# Reading the interface of a minibinder for a NifU domain protein

The target is a NifU N-terminal domain-containing protein from Fundidesulfovibrio, associated with the NIF system of iron–sulfur cluster assembly.

Target sequence: MVMQSDASGPELKPLDAFTSRVVYGSTFCKRPIDLQILIRNDTVEDVGGAVECPYSRQWLAALIQAAKGKDLDAAWSISGDDLRAGITPPEQSGDCVDCDTYVVAAFRLALRKFEKGL

The site centers on a target helix bearing Tyr102, Ala105, Arg108, Leu109 and Arg112. Beside it lie a strand with Tyr24, a loop with Asp98 and a helical stretch with Asp81.

The binder has 67 residues and faces this site with helices 2 and 3.

Starting sequence: RFNFAGLSRDQKRDAMQRESDRLVLRAGGSEAVRMAMNNAIEMALNMENGDEFFELVYQEVAPRIAD

Modelled complex:
């Protein structure tokens, strides 16, 4: 059995409970990305979700590592550059570039949705 | 802050394209920025909170334009 190297980092899995959720995709990225966050005591307690795309999976794993345990102010500061420091970007086609940018935007949207709900 | 509220899908695409074009101009005509923003527009038009998603992508890209 061949195990993909993206399976060796933080495990991306659906959360049993989450505070906020964002689902997105495009005609260029054919598989939706489902991002869930659990927030307690103004802290990102857990991040999870589901994705079939190996490119986005690596960026989501980097996001989990960067975001887990952060208070909300620190979590808002996480950027695509922070994620790039954590992984070697995979070779991309012309239609699927800057997945780190989109993962960060989705995470920030999930945080904003939580803040609006309060 | 961008205001896309009340626009049709076509009007919203045009408004997002105008903001993207301004960002690309600030980036010296960068093709990388253009491609990233074009994809972001497509994503935004196909999701429930797309207006905010577009704004957040814009906010992620804009700081990277400084030379």
């Amino acid at each position: 059995m061949v195990m993909q190297s993206d399976a060796s980092g933080p495990e991306l899995k659906p959360l049993d409970a989450f505070t906020s959720r964002v689902v997105y995709g495009s005609t260029f990225c054919k598989r939706p990305i489902d991002l869930q966050i659990l927030i307690r005591n103004d802290t990102v307690e857990d991040v999870g979700g589901a994705v079939e795309c190996p490119y986005s999976r690596q960026w989501l794993a980097a996001l989990i590592q960067a975001a887990k345990g952060k208070d909300l102010d620190a979590a808002w500061s996480i950027s695509g550059d922070d994620l790039r420091a954590g992984i070697t970007p995979p070779e991309q086609s012309g239609d699927c570039v800057d997945c780190d940018t989109y993962v960060v935007a989705a995470f920030r949207l999930a945080l904003r949705k939580f803040e609006k709900g309060l | 802050r961008f205001n896309f509220a009340g626009l049709s899908r076509d009007q919203k695409r045009d408004a997002m394209q105008r903001e993207s074009d301004r960002l690309v101009l600030r980036a010296g005509g960068s093709e990388a920025v253009r491609m990233a923003m074009n994809n972001a527009i497509e994503m935004a038009l196909n999701m429930e909170n797309g207006d905010e998603f577009f704004e957040l992508v814009y906010q992620e890209v804009a700081p990277r334009i400084a030379d």

All structures and effects on binding described here come from computation, not from experiment. Each mutant is made from and compared with the template, the best design up to that point, and every mutation is in the binder.

## Helix 2 and neighboring helix 3

What does Met43→Thr, in helix 2, do to binding?

Prediction: The mutant ranks far lower. Met43 lies across the target's Tyr24, Gly25, Ser26 and Tyr102, whereas the mutant cannot be placed reliably. Threonine is probably too short to span the strand and the aromatic ring.

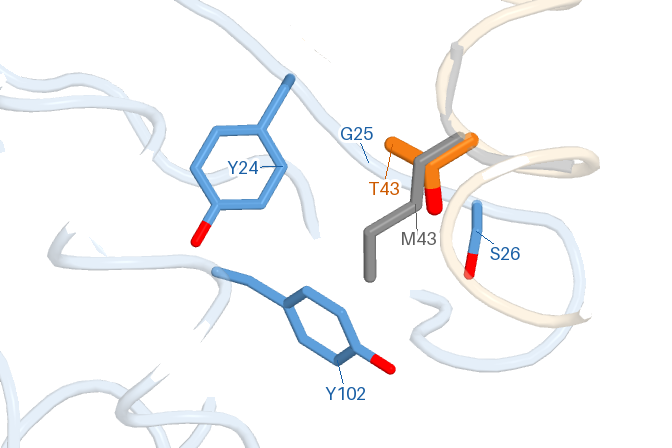
Met43→Thr laid onto the template's pose, with the old side chain gray, the new one orange, and target Tyr24, Gly25, Ser26 and Tyr102 blue. The close-ups each come from a single predicted structure, whose polar contacts are dashed; a bond that most other predictions lack is treated as absent in the text.

How does Ala40→Val, a turn earlier in helix 2, fare?

Prediction: It is expected to hurt badly. Ala40 only grazes the target's Tyr102, and no dependable complex emerges with valine. A branched side chain may crowd this spot, though the contacts do not establish that.

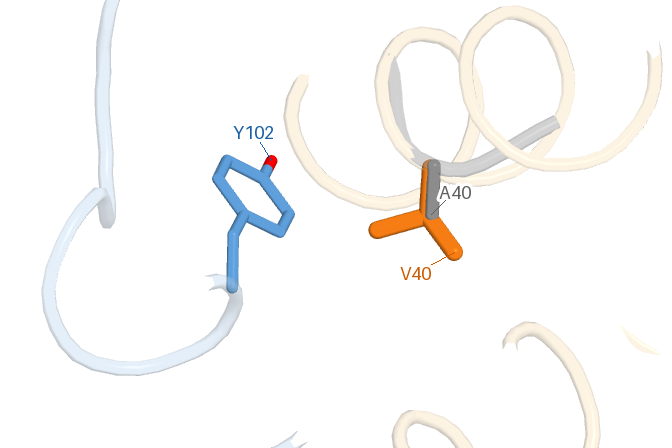
Ala40→Val laid onto the template's pose beside target Tyr102.

What follows from Ala36→Ile, also in helix 2?

Prediction: Predicted binding is improved, and this mutant becomes the template. Like alanine, Ile36 touches the target's Asp98 and hydrogen-bonds through its backbone to the target's Tyr102, but it also rests against that tyrosine. The added nonpolar contact plausibly outweighs binder Met43 losing touch with target Ser26.

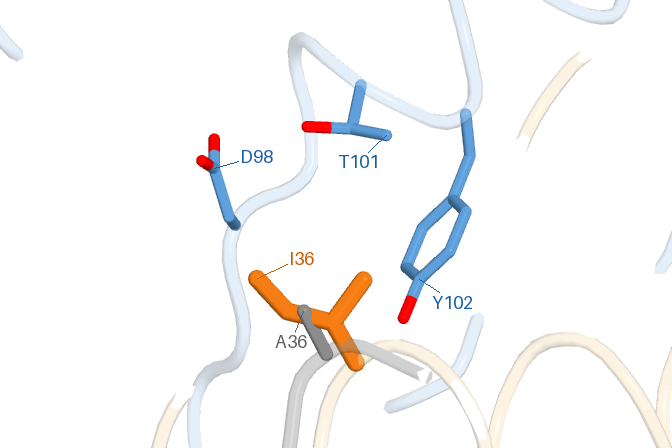
Ala36→Ile with target Asp98, Thr101 and Tyr102.

Where does Met43→Ile rank?

Prediction: It ranks far below the template. Met43 here reaches the target's Thr27 and Tyr102, while isoleucine meets only Tyr24. Binder Glu52 also loses its salt bridge to target Lys116. Hydrophobicity alone seems insufficient: as with threonine, branching near the backbone comes at the expense of methionine's reach.

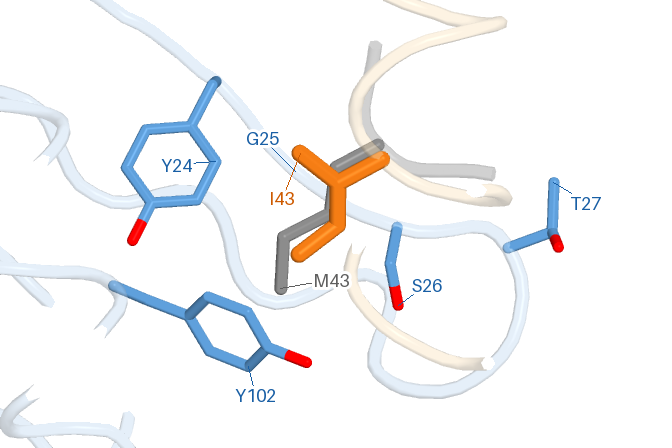
Met43→Ile with target Tyr24, Gly25, Ser26, Thr27 and Tyr102.

What is the effect of Val57→Ile in helix 3?

Prediction: The mutation is predicted to destabilize the complex severely. Val57 sits against the target's Tyr102, and the isoleucine mutant has no trustworthy binding geometry. The fit may be too close for even one more carbon.

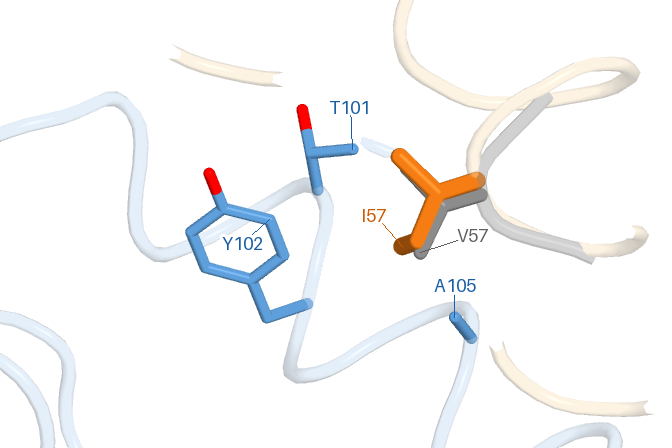
Val57→Ile laid onto the template's pose near target Thr101, Tyr102 and Ala105.

## Charged positions at the rim and beyond

What happens when Ala32→Arg in helix 2 accompanies Glu52→Asp in helix 3?

Prediction: The pair is predicted to be advantageous, and both mutations enter the template. Ala32 has no steady partner, whereas arginine forms a salt bridge with the target's Asp98, despite approaching its positively charged Arg84. Asp52 keeps glutamate's bridges to target Arg112 and Lys116 but gives up contact with Leu109, and binder Glu55 gains a bridge to target Arg112. Better charge pairing is a likely explanation, but neither mutation can be credited alone.

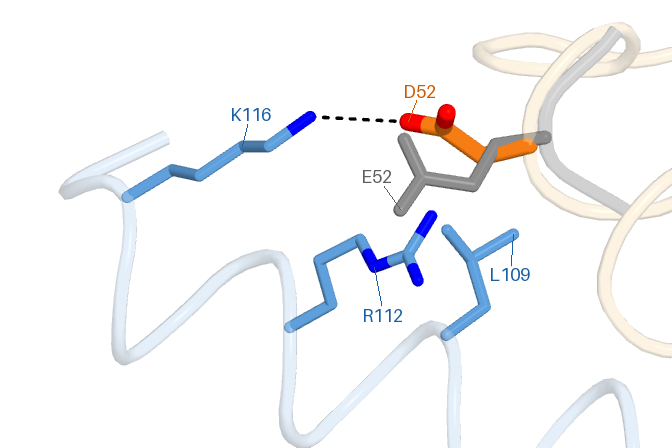
Glu52→Asp with target Leu109, Arg112 and Lys116.

How does the complex respond to Glu60→Lys in helix 3?

Prediction: Predicted binding is sharply reduced. Glu60 pairs with the target's Arg108, touches its Thr101 and hydrogen-bonds to its Gly80 backbone. The mutant's placement is uncertain, but lysine would presumably repel the arginine and could not accept that hydrogen bond.

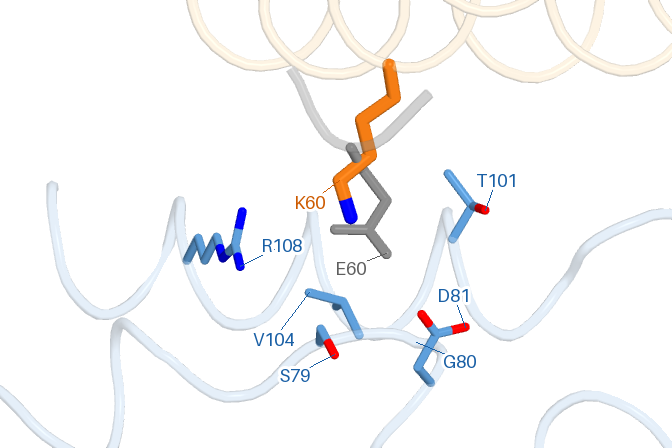
Glu60→Lys with target Gly80, Thr101, Arg108 and their neighbors.

What does Arg64→Ser do near the end of helix 3?

Prediction: This mutant ranks lower. Arg64 forms a salt bridge with the target's Asp81, while serine finds no lasting contact, probably because it lacks both the length and the charge.

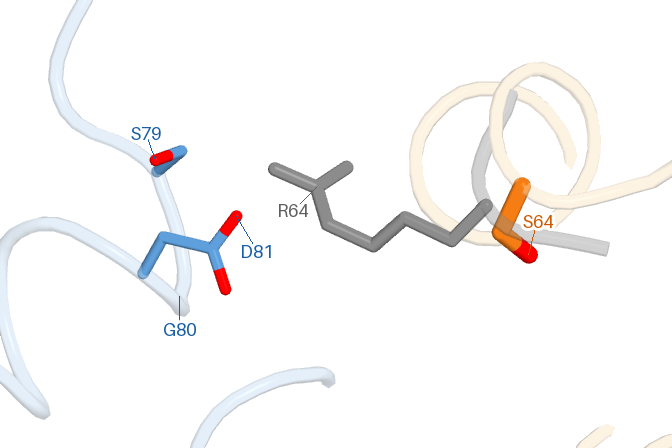
Arg64→Ser with target Ser79, Gly80 and Asp81.

How does Asp14→Ala, in helix 1, compare with the template?

Prediction: Predicted binding is essentially unchanged, and the template keeps Asp14. Neither side chain engages the target steadily, which is consistent with the mutation being tolerated.

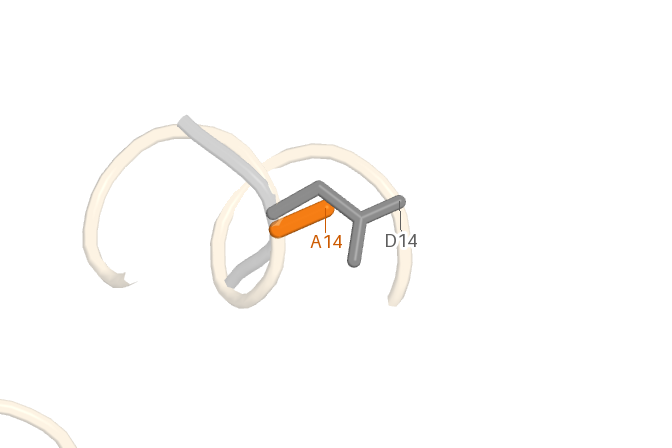
Asp14→Ala, with no target residue close enough to draw.

What comes of combining Arg32→Lys in helix 2 with Arg64→Pro in helix 3?

Prediction: Together they are expected to hurt. Lys32 preserves the salt bridge to target Asp98 and no longer sits close to target Arg84, but Pro64 loses the bridge to target Asp81 and may disturb the helix end. The serine mutant suggests that position 64 contributes, although these two mutations are not separated.

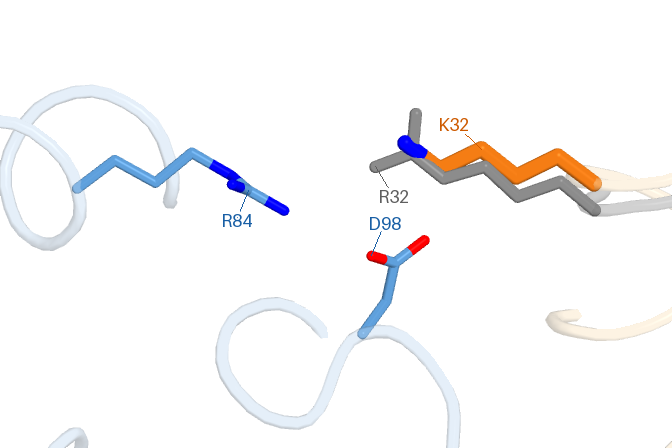
Arg32→Lys with target Arg84 and Asp98.

What is the outcome of Asp52→Thr, early in helix 3?

Prediction: It is predicted to be very damaging. Aspartate's salt bridges to the target's Arg112 and Lys116 give way to a contact with its Leu118, and binder Glu55 loses its own bridge to Arg112. Since both glutamate and aspartate pair with this basic patch, negative charge appears to be what matters.

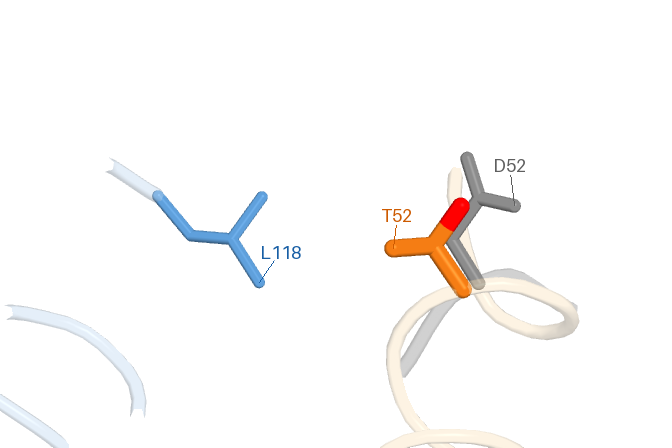
Asp52→Thr near target Leu118, with the old binder laid onto the new pose.

## The nonpolar center

How do Ala40→Leu in helix 2 and Phe53→Trp in helix 3 perform together?

Prediction: The double mutant ranks much lower. Trp53 retains phenylalanine's contacts with target Tyr102, Ala105 and Ala106 and adds Tyr24 and Leu109, while Leu40 lacks even alanine's faint contact with Tyr102. Binder Asn39 gains a hydrogen bond to that tyrosine, but binder Ile36 stops packing against it, and binder Glu60 loses its bond to target Gly80. The added bulk may shift the interface, with neither mutation's share known.

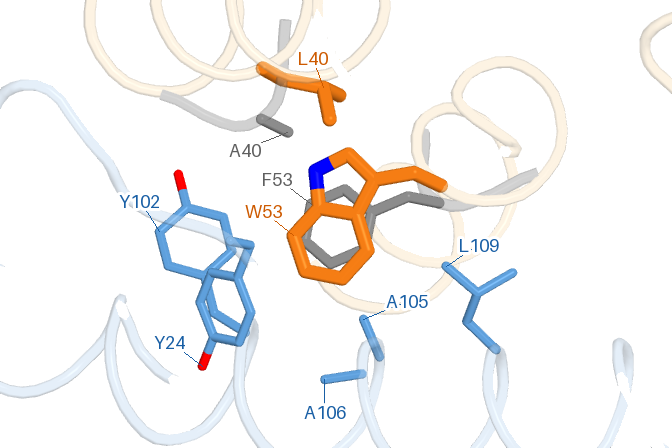
Phe53→Trp and Ala40→Leu with target Tyr24, Tyr102, Ala105, Ala106 and Leu109.

What does Val57→Leu do in the middle of helix 3?

Prediction: Predicted binding is greatly reduced. Leucine reaches the target's Thr101 and Ala105 as well as valine's partner, Tyr102. However, the binder's Met43, Phe53 and Leu56 lose contact with target Tyr102, Ala106 and Ala105, respectively. Taken with the isoleucine mutant, this suggests that a larger residue here wedges its neighbors away from the target.

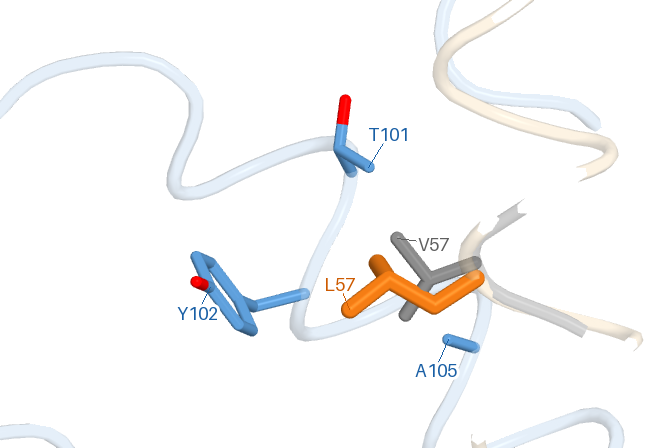
Val57→Leu with target Thr101, Tyr102 and Ala105.

And what of Leu56→Val, at the adjacent position?

Prediction: It is expected to hurt considerably. Leu56 spreads over the target's Trp76, Ala105, Arg108, Leu109 and Arg112, of which valine retains only Ala105 and Arg108. Leucine's length probably lets it cover this surface, where the hydrocarbon stems of the arginines can also offer nonpolar contact.

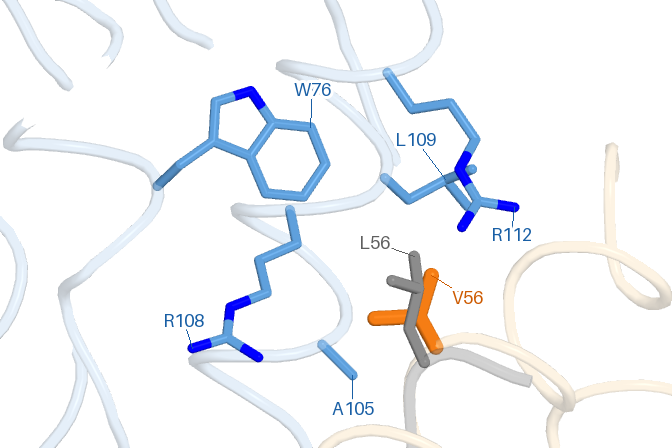
Leu56→Val with target Trp76, Ala105, Arg108, Leu109 and Arg112.

Where does Phe53→Val leave the design?

Prediction: The mutant ranks far lower. Valine touches target Leu109 in place of Tyr102, Ala105 and Ala106. Helix 2 picks up contacts elsewhere, but target Tyr102 loses both its hydrogen bond with binder Ile36 and its contact with binder Met43. The phenyl ring seems to help seat both helices.

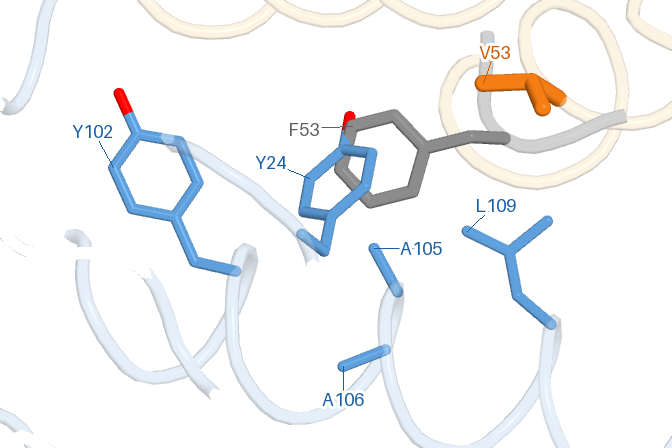
Phe53→Val with target Tyr24, Tyr102, Ala105, Ala106 and Leu109.

What results from Ile36→Thr in helix 2?

Prediction: The mutation is predicted to destabilize the complex strongly. Ile36 nestles against the target's Asp98 and Tyr102, and no reliable arrangement is found with threonine. Isoleucine's advantage over both alanine and threonine points to a need for nonpolar bulk.

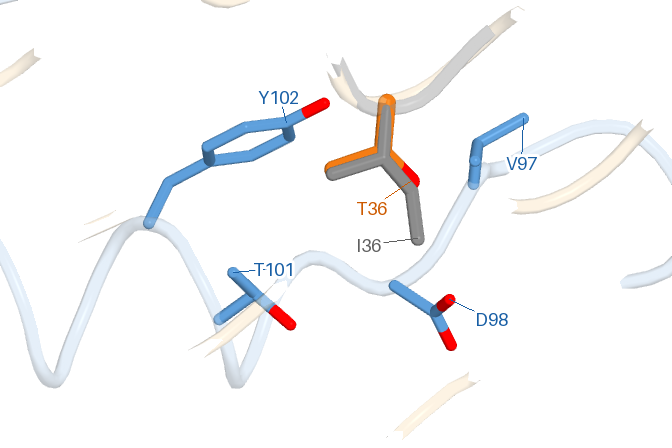
Ile36→Thr laid onto the template's pose near target Val97, Asp98, Thr101 and Tyr102.

How does Met43→Tyr in helix 2 fare alongside Leu56→Lys in helix 3?

Prediction: The combination is predicted to be highly damaging. In the template, Met43 meets target Gly25, Ser26 and Tyr102, and Leu56 lies by target Arg108 and Arg112. The mutant's position cannot be resolved. Tyrosine may be too bulky and lysine may repel the arginines, but either or both could be responsible.

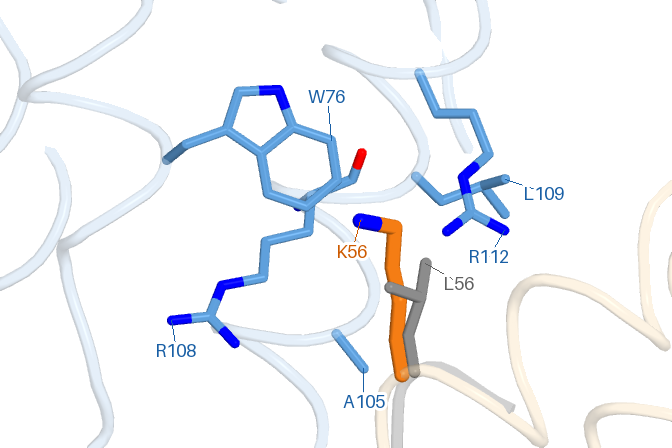
Leu56→Lys laid onto the template's pose near target Trp76, Ala105, Arg108, Leu109 and Arg112.

## Around the ends of helix 3

What is the effect of Asn49→Phe, in the loop before helix 3?

Prediction: Predicted binding is steeply reduced. Asn49 leans on the target's Leu109, yet phenylalanine yields no well-defined complex. The contacts do not explain this; the loop may depend on asparagine's small size or its ease in forming turns.

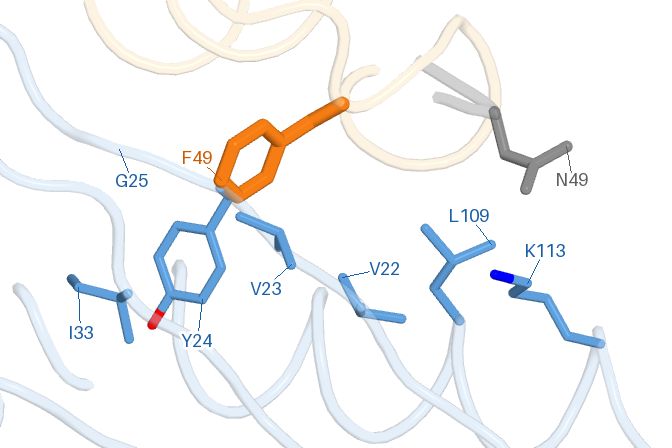
Asn49→Phe laid onto the template's pose near target residues including Tyr24, Leu109 and Lys113.

What does Pro63→Arg do, late in helix 3?

Prediction: The mutant ranks higher and becomes the template. Proline has no steady target contact, whereas arginine lies against the target's Ser79 and forms a salt bridge with its Asp81. Removing proline may also steady the helix. Among other shifts, binder Phe53 and Val57 gain contact with target Tyr24 and Ala105, respectively, while binder Asp52 loses its bridge to target Lys116.

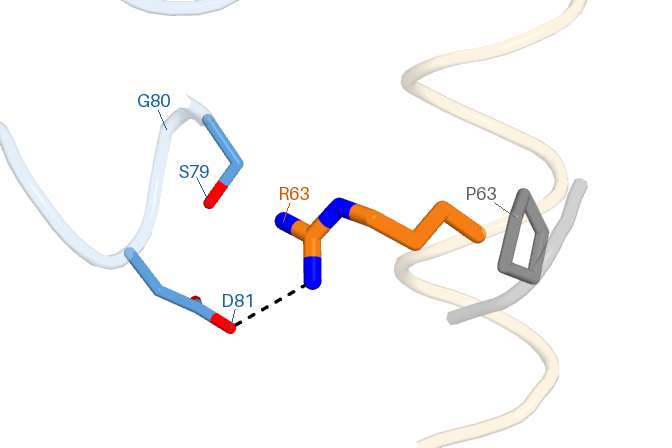
Pro63→Arg with target Ser79, Gly80 and Asp81.

## The whole interface

The best design of the series carries Ala32→Arg, Ala36→Ile, Glu52→Asp and Pro63→Arg. It ranks far higher than the start, and its interface is predicted with confidence.

Final sequence: RFNFAGLSRDQKRDAMQRESDRLVLRAGGSERVRMIMNNAIEMALNMENGDDFFELVYQEVARRIAD

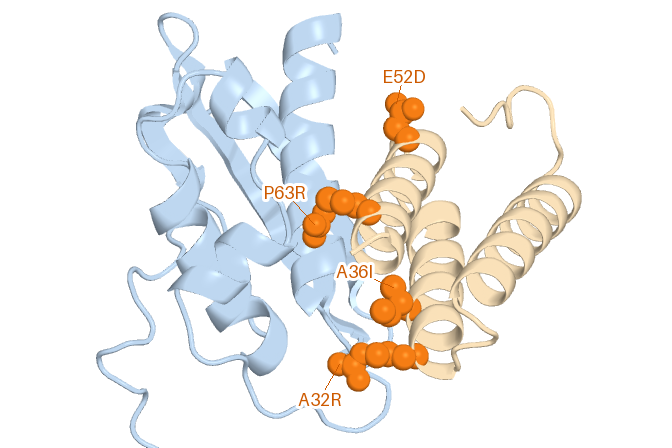
The final complex, with the target pale blue, the binder pale orange and side chains that differ from the start as orange spheres.

The predictions favor a closely fitted nonpolar center around the target's Tyr102 and Ala105. On the binder, this means nonpolar bulk at Ile36, a long flexible chain at Met43, a phenyl ring at Phe53, leucine's reach at Leu56 and a compact Val57, with Ala40 and Asn49 left in place.

Around that center, they favor complementary charges. The binder's acidic Asp52 and Glu55 face target Arg112, and its Glu60 faces target Arg108. Its Arg32, Arg63 and Arg64 pair in the final model with target Asp98, Asp81 and Asp100, respectively.

They argue against shortening the binder's central side chains, enlarging positions 40, 49 or 57, removing the charge at 52 or 64, and reversing it at 60. A larger residue that gains contacts of its own can still reduce predicted binding when its neighbors lose theirs.